# Side-chain substitutions in a minibinder against sirohydrochlorin cobaltochelatase

A binder at this site must cover nonpolar side chains while also satisfying the polar and charged groups beside them, which are costly to bury without a partner. The target was sirohydrochlorin cobaltochelatase from *Brachymonas denitrificans*, possibly a single domain of it, and the binder was a 71-residue minibinder with three helices. All structures and outcomes were computed from predicted models of the interface, and none was measured.

Target sequence: MTEMDGALLVAHGSRDPAWSQPFEAVAQLLKAGRPGLAVELGFVEIQEPKCLAAGDALARQGCRHVLVIPMFLGAGHHVRVDMAKLLEQLSANWRGVEWRLAPAIGEMPAFHQAVAGVLNEALRTRLDV

Starting binder sequence: EEDEFDFLEEMDEEELLSFIDTALFFYLFMAIMMKNNGGFGFSSKEARKIMKSFLRNIREAIKILEKKKKQ

Structure prediction before any mutation:
Amino acid sequence: MTEMDGALLVAHGSRDPAWSQPFEAVAQLLKAGRPGLAVELGFVEIQEPKCLAAGDALARQGCRHVLVIPMFLGAGHHVRVDMAKLLEQLSANWRGVEWRLAPAIGEMPAFHQAVAGVLNEALRTRLDV
Amino acid sequence: EEDEFDFLEEMDEEELLSFIDTALFFYLFMAIMMKNNGGFGFSSKEARKIMKSFLRNIREAIKILEKKKKQ
């Protein structure tokens, strides 16, 4: 049973510095909850570091089993192609590292349950008024 | 000189939709987290600034998408 020792969060970038803050916050929460896990956030465009550089940083930190987590709503054609290219490049650069692709965060059942939980709470609050 | 949103002009329609979908996702996620967990520890002022940034990006991306569809 192989434990992940690295996580690469992949997100869209924008020119507004405020844009990246929620992604950075998620990365920090993940680090805090799993002290032995190396975490890097990479951007597809605009902001730094780019995805490849962020993945390289994980490998240089000594990670051998990295989960790549697309911080997207869904995995349409473009996302799947971009992630496949990224994993191919990282694997070619770092032959000793296993890179595993997670489902896009918006496709995860745990996320769906969290959304349903918020909706259930809102329905209870409205009924209690 | 440099437009804050000029990078969106380089995206095709599918890329723009991916960007818009992601921005909407995190806008709603921020709103939800503010009600339940304090918005990842952001102050109300910080959270509103972040959410405003997402809305600005969504608005401009939609404008560009509509422009590309007319061409």
């Amino acid at each position: 049973m192989t434990e992940m020792d690295g996580a690469l969060l992949v997100a869209h970038g924008s020119r507004d510095p405020a844009w990246s803050q929620p992604f950075e916050a998620v990365a920090q929460l993940l680090k805090a909850g799993r002290p032995g896990l190396a975490v890097e956030l990479g951007f597809v465009e605009i902001q730094e570091p780019k995805c490849l550089a962020a993945g390289d940083a994980l490998a240089r930190q000594g990670c051998r089993h990295v989960l790549v987590i697309p911080m997207f709503l869904g995995a349409g054609h473009h996302v799947r192609v971009d992630m496949a290219k990224l994993l191919e490049q990282l694997s070619a650069n770092w032959r000793g590292v296993e890179w595993r692709l997670a489902p896009a965060i918006g496709e995860m059942p745990a996320f769906h349950q969290a959304v349903a939980g918020v909706l259930n709470e809102a329905l209870r609050t409205r009924l209690d008024v | 000189e440099e437009d804050e949103f000029d990078f969106l002009e380089e995206m095709d329609e599918e890329e723009l939709l991916s960007f818009i979908d992601t921005a909407l996702f995190f806008y709603l996620f921020m709103a939800i987290m503010m009600k339940n967990n304090g918005g990842f520890g952001f102050s109300s002022k910080e959270a509103r600034k972040i959410m405003k940034s997402f809305l600005r990006n969504i608005r401009e991306a939609i404008k560009i998408l509509e422009k590309k569809k007319k061409q």

Each variant was built on the running best, initially the starting design, and compared with it. Substitutions always refer to the binder.

## The rim and the central helix

The first variant combined D6W, D12E, D21G and F40R. Binder D6 had formed a salt bridge with target R15, D12 had grazed target H78, D21 had rested on target L73, and F40 had covered target A25, V26 and L29. This binder was predicted to underperform the running best by a wide margin. No reliable pose emerged. Losing a salt bridge, putting glycine in a helix and placing a charge over a nonpolar patch could each have contributed.

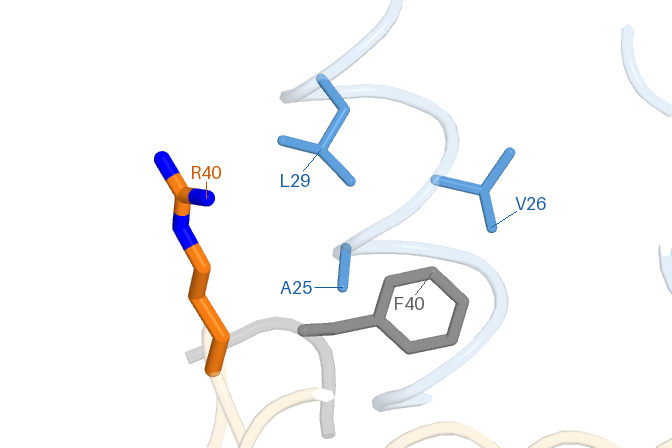
F40R laid onto the earlier design's pose near target A25, V26 and L29, with the old side chain gray, the new one orange and target residues blue. Throughout, dashed lines are the polar contacts of just the one model drawn; the text counts only contacts that most of the models share.

E15S shortened a helix 2 glutamate that lay against target H78. Once it was introduced, predicted binding became neither tighter nor weaker, and it was not retained. The serine only brushed target H12, suggesting that the glutamate's contact had been worth little.

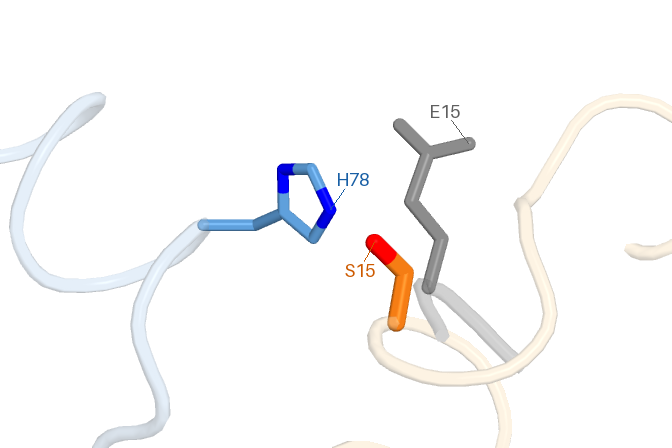
E15S with target H78.

The next variant joined E15S to M11L, F25L and F26L. Binder M11, in a loop, had touched target E45, and E15 had touched target H78. In helix 2, F25 had contacted target L73, I105 and F111, and F26 target F23 and M71. Together the substitutions seemed to help predicted binding greatly, and this variant became the running best.

The pose shifted. Binder L25 added target F23 and M71 to its predecessor's partners, L26 lay on target W19, P22 and F23, L11 met target H12 and I46, and S15 hydrogen-bonded to target E45. Binder D21 gained a hydrogen bond to the backbone of target L73, while the salt bridge from binder D6 was lost. The smaller leucines may have let helix 2 seat better, although no single substitution can be credited.

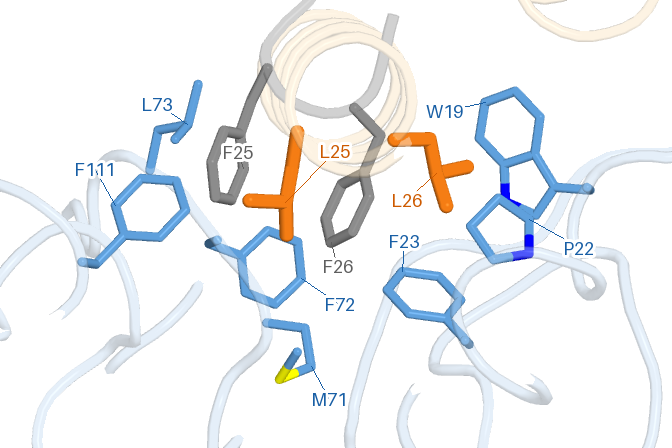
F25L and F26L among target W19, P22, F23, M71, L73 and F111.

D21N removed the charge from a helix 2 aspartate that lay against target F72 and L73 and hydrogen-bonded to the backbone of target L73 and G74. The model estimated that it diminished binding, and it was discarded. Asparagine kept the same contacts, so these alone did not explain the loss. A carboxylate may accept hydrogen bonds from backbone NH groups more strongly than a neutral amide does.

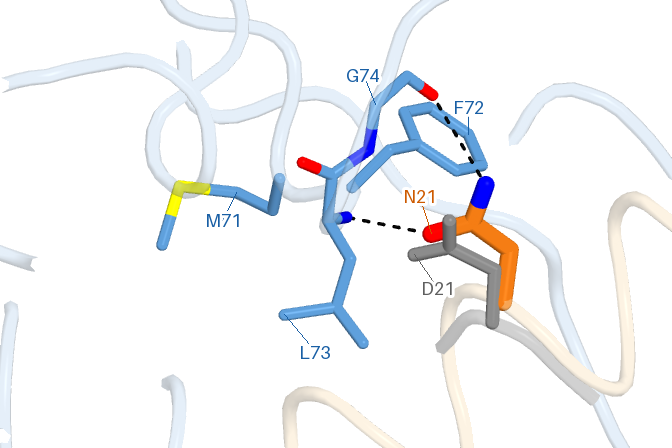
D21N beside target F72, L73 and G74.

F19Y added a hydroxyl to a helix 2 ring that contacted target H12, S14 and W19. The complex was predicted to bind about as tightly as the running best, so phenylalanine stayed. Tyrosine kept those partners and hydrogen-bonded to target S14, but binder T22 lost its packing against target H12, perhaps offsetting the gain.

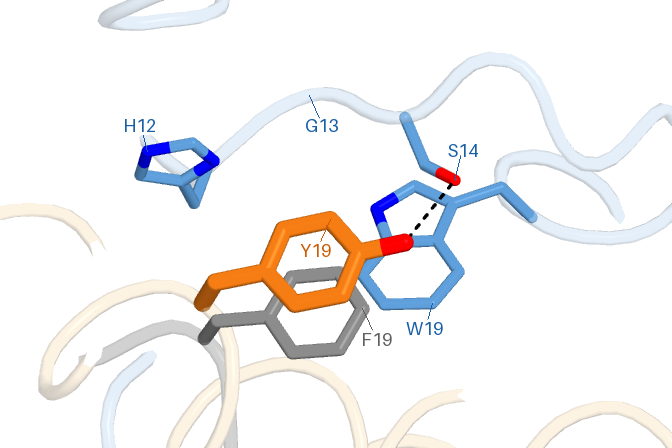
F19Y with target H12, S14 and W19.

D21P, A23H, L26I and S53Q were tested together. Binder D21 had bonded to the backbone of target L73 and G74, A23 had touched target W19, L26 had covered target W19, P22 and F23, and S53 in helix 3 had hydrogen-bonded to target D16. The resulting binder fell far short of the running best in the prediction and could not be placed with confidence. Proline, which disrupts helices and cannot make the aspartate's hydrogen bonds, was one plausible cause.

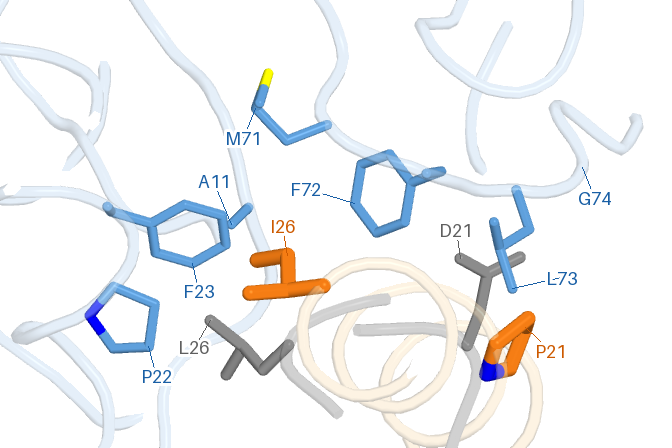
L26I and D21P laid onto the earlier design's pose near target P22, F23, M71, L73 and G74.

## The nonpolar face and its edges

Another variant carried L25F, L26V, F29L and F54Q. Binder L25 and F29 had shared target F23, M71, I105 and F111, while L26 and the helix 3 residue F54 had shared target W19 and P22. With these substitutions, predicted binding was essentially unchanged, and none was kept. Binder F25 preserved the leucine's contacts, whereas V26, L29 and Q54 each reached less of the target. Gains and losses may have cancelled within the set.

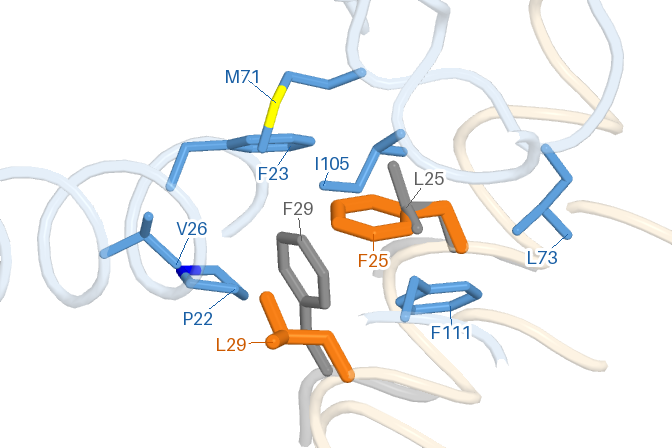
L25F and F29L with target P22, F23, V26, M71, I105 and F111.

F40L replaced a loop aromatic that rested on target A25 and L29. It seemed not to matter for predicted binding and was not adopted. Leucine reached the same residues, suggesting that this patch did not require a ring.

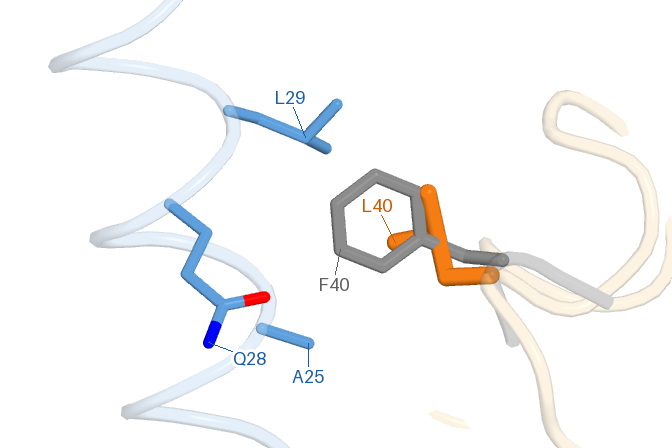
F40L beside target A25 and L29.

M33Y altered a helix 2 methionine that touched target P22. The model estimated no real change in binding, and methionine stayed. Tyrosine made no persistent contact with the target, so the original contact was probably minor.

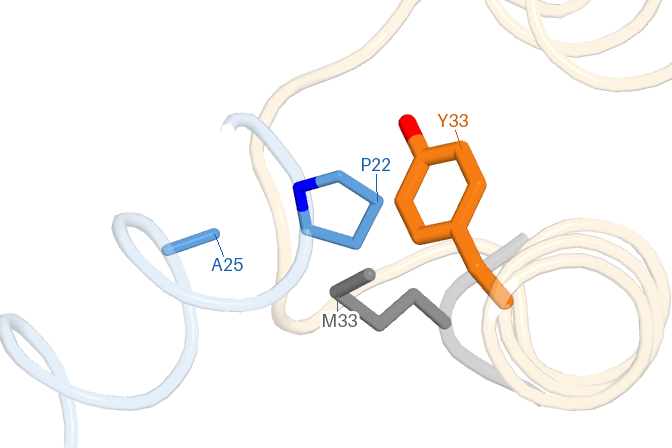
M33Y near target P22 and A25.

## Helix 1 and the target loop

F7Y added a hydroxyl to the helix 1 ring lying against target S14, R15 and I46. This complex was predicted to bind more tightly, and it became the running best. Tyrosine preserved the packing and hydrogen-bonded to target S14 and the backbone of target R15, while binder S15 gained a hydrogen bond involving the backbone at target H12. The polar loop apparently offered partners for a hydroxyl without displacing the ring.

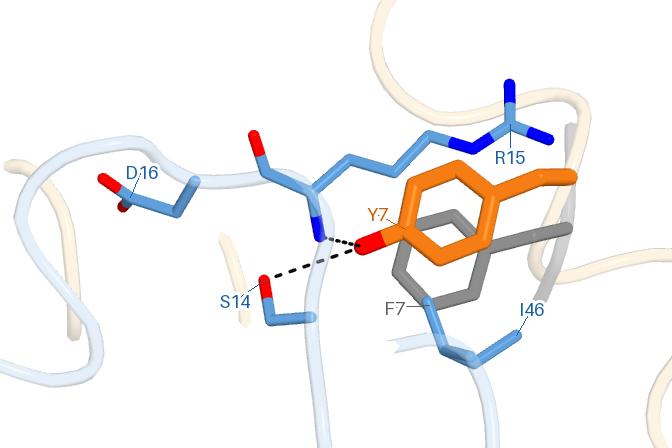
F7Y with target S14, R15 and I46.

## The target-facing side of helix 2

F29Y made the same chemical change to a ring that contacted target F23, V26, M71, I105 and F111. The binder bearing it was predicted to perform far worse than the running best and was set aside. Tyrosine touched only target P22 and V26. These nonpolar surroundings probably offered the hydroxyl no partner, turning the ring away from its former position.

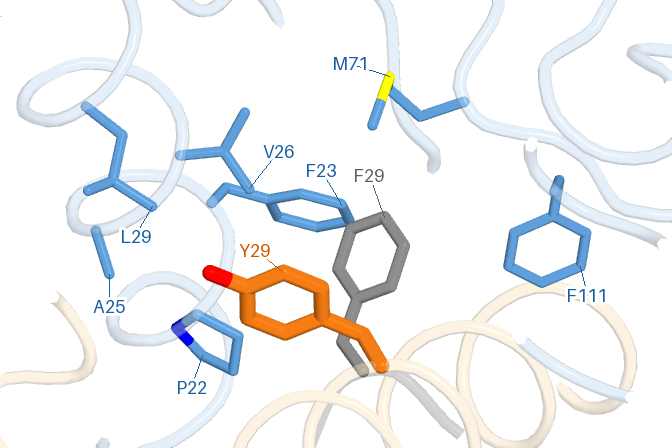
F29Y among target P22, F23, V26, M71 and F111.

L11K, D21V, L25Y and I32W followed as a group. Binder L11 had only skimmed target H12, E45 and I46, and D21 had bonded to the target backbone. Binder L25 had occupied the patch around target F23, M71 and L73, and I32 had touched target V118. Once these were introduced, the design became a much weaker predicted binder, with no dependable pose. Lost hydrogen bonds at position 21 and a buried hydroxyl at position 25 were possible causes that could not be separated.

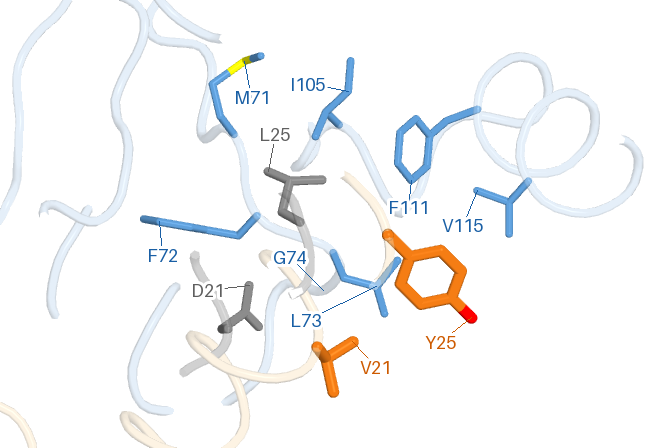
L25Y and D21V with target M71, F72, L73, G74, I105 and F111.

T22S removed a methyl group from a threonine that contacted target H12, W19 and F23 and hydrogen-bonded to the backbone of target H12. It seemed to hurt predicted binding, so threonine stayed. Serine retained only the contact with target W19. The methyl group likely both filled space and held the hydroxyl in position.

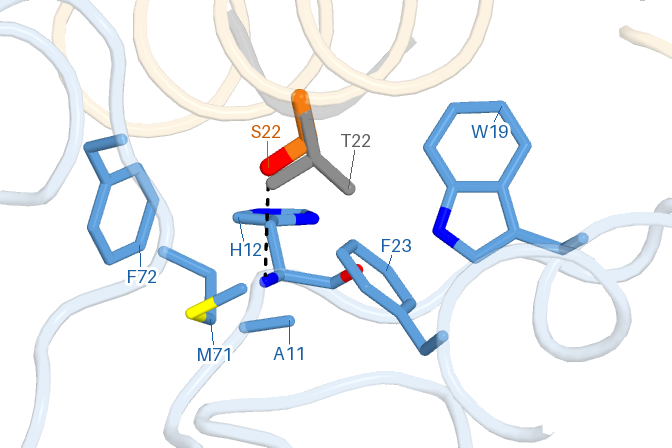
T22S beside target H12, W19 and F23.

F29L was then tested alone, replacing the ring that contacted target F23, V26, M71, I105 and F111. The model estimated that it boosted binding, and the variant became the running best. Leucine lay on target P22, F23 and V26, a smaller footprint, so the extent of contact did not explain the gain. A compact, wholly nonpolar side chain may have fitted with less strain. The earlier neutral group containing F29L could have masked this benefit.

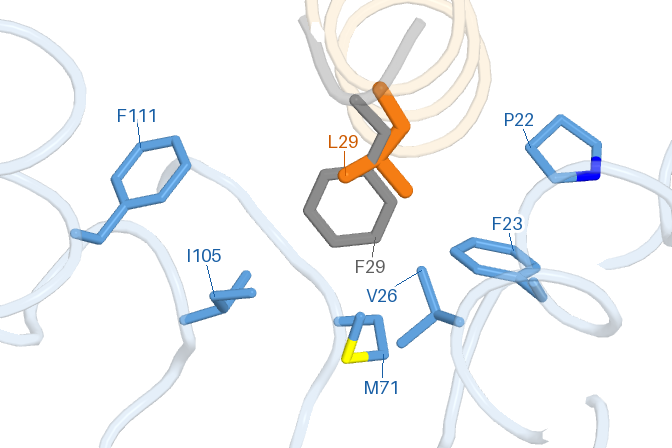
F29L among target P22, F23, V26, M71, I105 and F111.

## Contacts across the binder

One variant combined L11D, E14D, S15A and I50V. Binder L11 had lightly touched target H12, E45 and I46, E14 had hydrogen-bonded to target H78, S15 had bonded to target E45 and H12, and I50 had contacted target A18. The complex was predicted to bind less tightly than the running best and was dropped. Binder D11 only grazed target I46, and V50 still reached target A18. The shorter D14 lost the bond to target H78, and A15 lost the bond to target E45, which together may explain the decline.

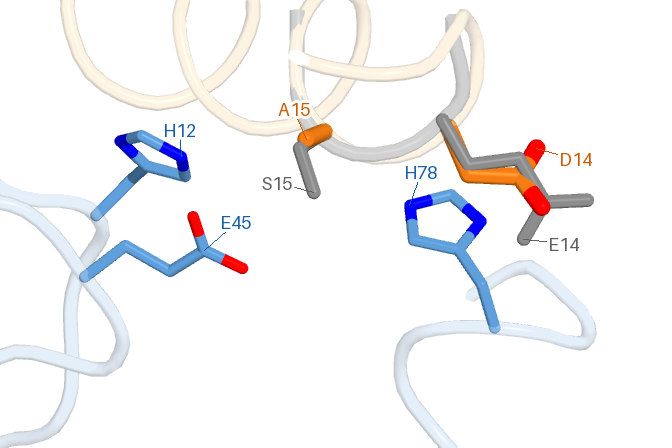
S15A and E14D with target H12, E45 and H78.

Y7F, F19L, L29K and F54L were introduced together. Binder Y7 had hydrogen-bonded to target S14 and R15, F19 and F54 had both contacted target W19, and L29 had covered target P22, F23 and V26. This binder was predicted to lag far behind the running best, and no trustworthy pose was found. The set reversed a favorable substitution, removed rings around the target tryptophan and put a charge on the nonpolar face, any of which may have contributed.

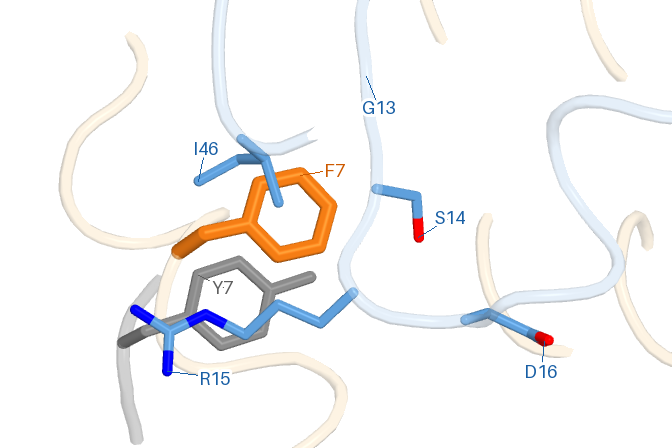
Y7F with target S14, R15 and I46.

A further variant contained L24S, F40L, F42Y and F54I. Binder L24 had grazed target L73, F40 had covered target A25 and L29, F42 had touched target Q21, and F54 had contacted target A18, W19 and P22. With these in place, predicted binding weakened, and the running best stood. Binder S24 and Y42 kept their predecessors' contacts, L40 reached only target A25, and I54 had no stable contact. Lost packing at position 54 was a possible cause, although F54Q had appeared in a neutral group.

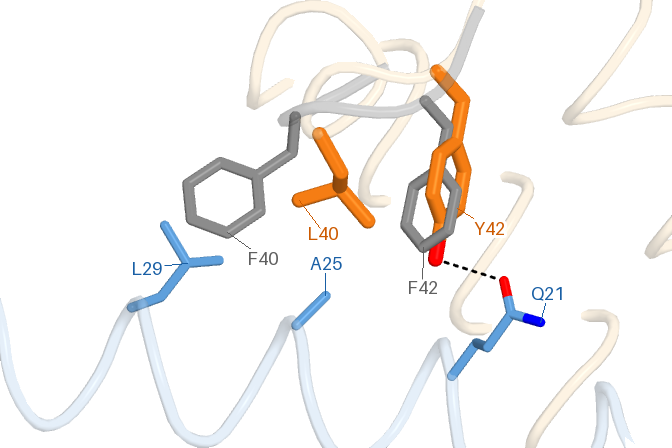
F40L and F42Y with target Q21, A25 and L29.

Y7M, S15V, D21N and I50V formed another group. Binder Y7 had hydrogen-bonded to target S14 and R15, S15 to target H12 and E45, and D21 to the backbone of target L73 and G74, while I50 had touched target A18. The combination seemed to hurt predicted binding severely and was not kept. Binder M7 and V15 still touched the target but made no hydrogen bonds, while N21 and V50 preserved the earlier contacts. These polar losses probably added to the penalty seen for D21N alone.

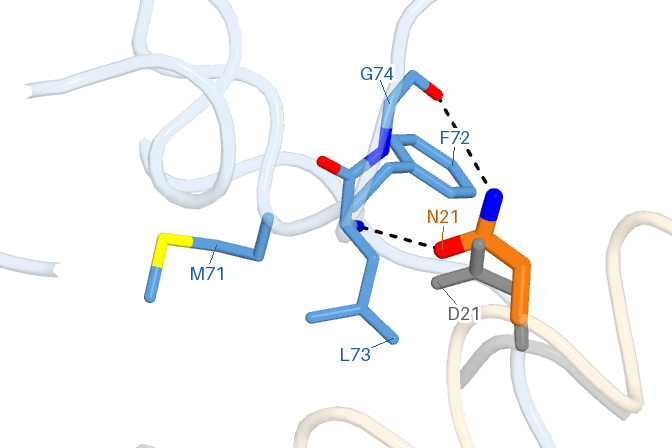
D21N with target F72, L73 and G74.

## The resulting interface

The best design overall carried F7Y, M11L, E15S, F25L, F26L and F29L. It was predicted to bind far better than the starting design, with a confidently modelled interface.

Final binder sequence: EEDEFDYLEELDEESLLSFIDTALLLYLLMAIMMKNNGGFGFSSKEARKIMKSFLRNIREAIKILEKKKKQ

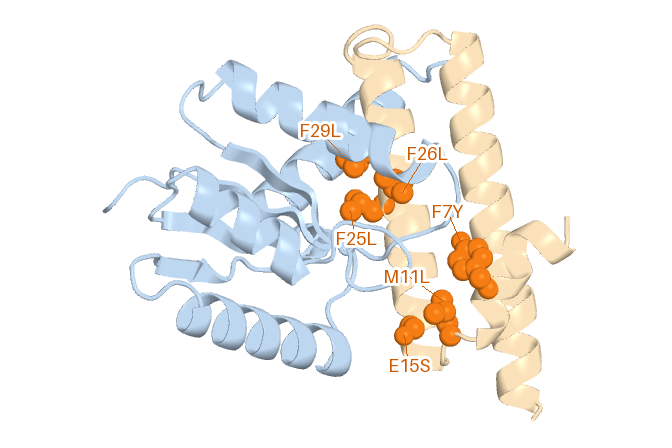
The final complex, with the target pale blue, the binder pale orange and side chains that differ from the start shown as orange spheres.

The predictions favor a nonpolar helix 2 face over target W19, P22, F23, V26, M71, L73 and I105, supplied here by leucines at binder positions 25, 26 and 29. Only at position 29 was leucine's advantage isolated. Binder F19 and F54 both contact target W19, though the need for a ring at either position was not tested alone.

Around this face, the predictions favor well-placed hydrogen-bonding groups: tyrosine at binder position 7 for target S14 and R15, aspartate at 21 for the backbone of target L73 and G74, and threonine at 22 for the backbone of target H12. Binder E14 and S15, which pair with target H78 and E45, have support only from grouped substitutions. Binder positions 19, 33 and 40 tolerated the single replacements tried.

The predictions disfavor a hydroxyl, and probably a charge, at binder position 29, as well as neutralizing binder D21 or trimming binder T22. An added hydroxyl is expected to help only where the target offers it a partner and the surrounding packing is preserved.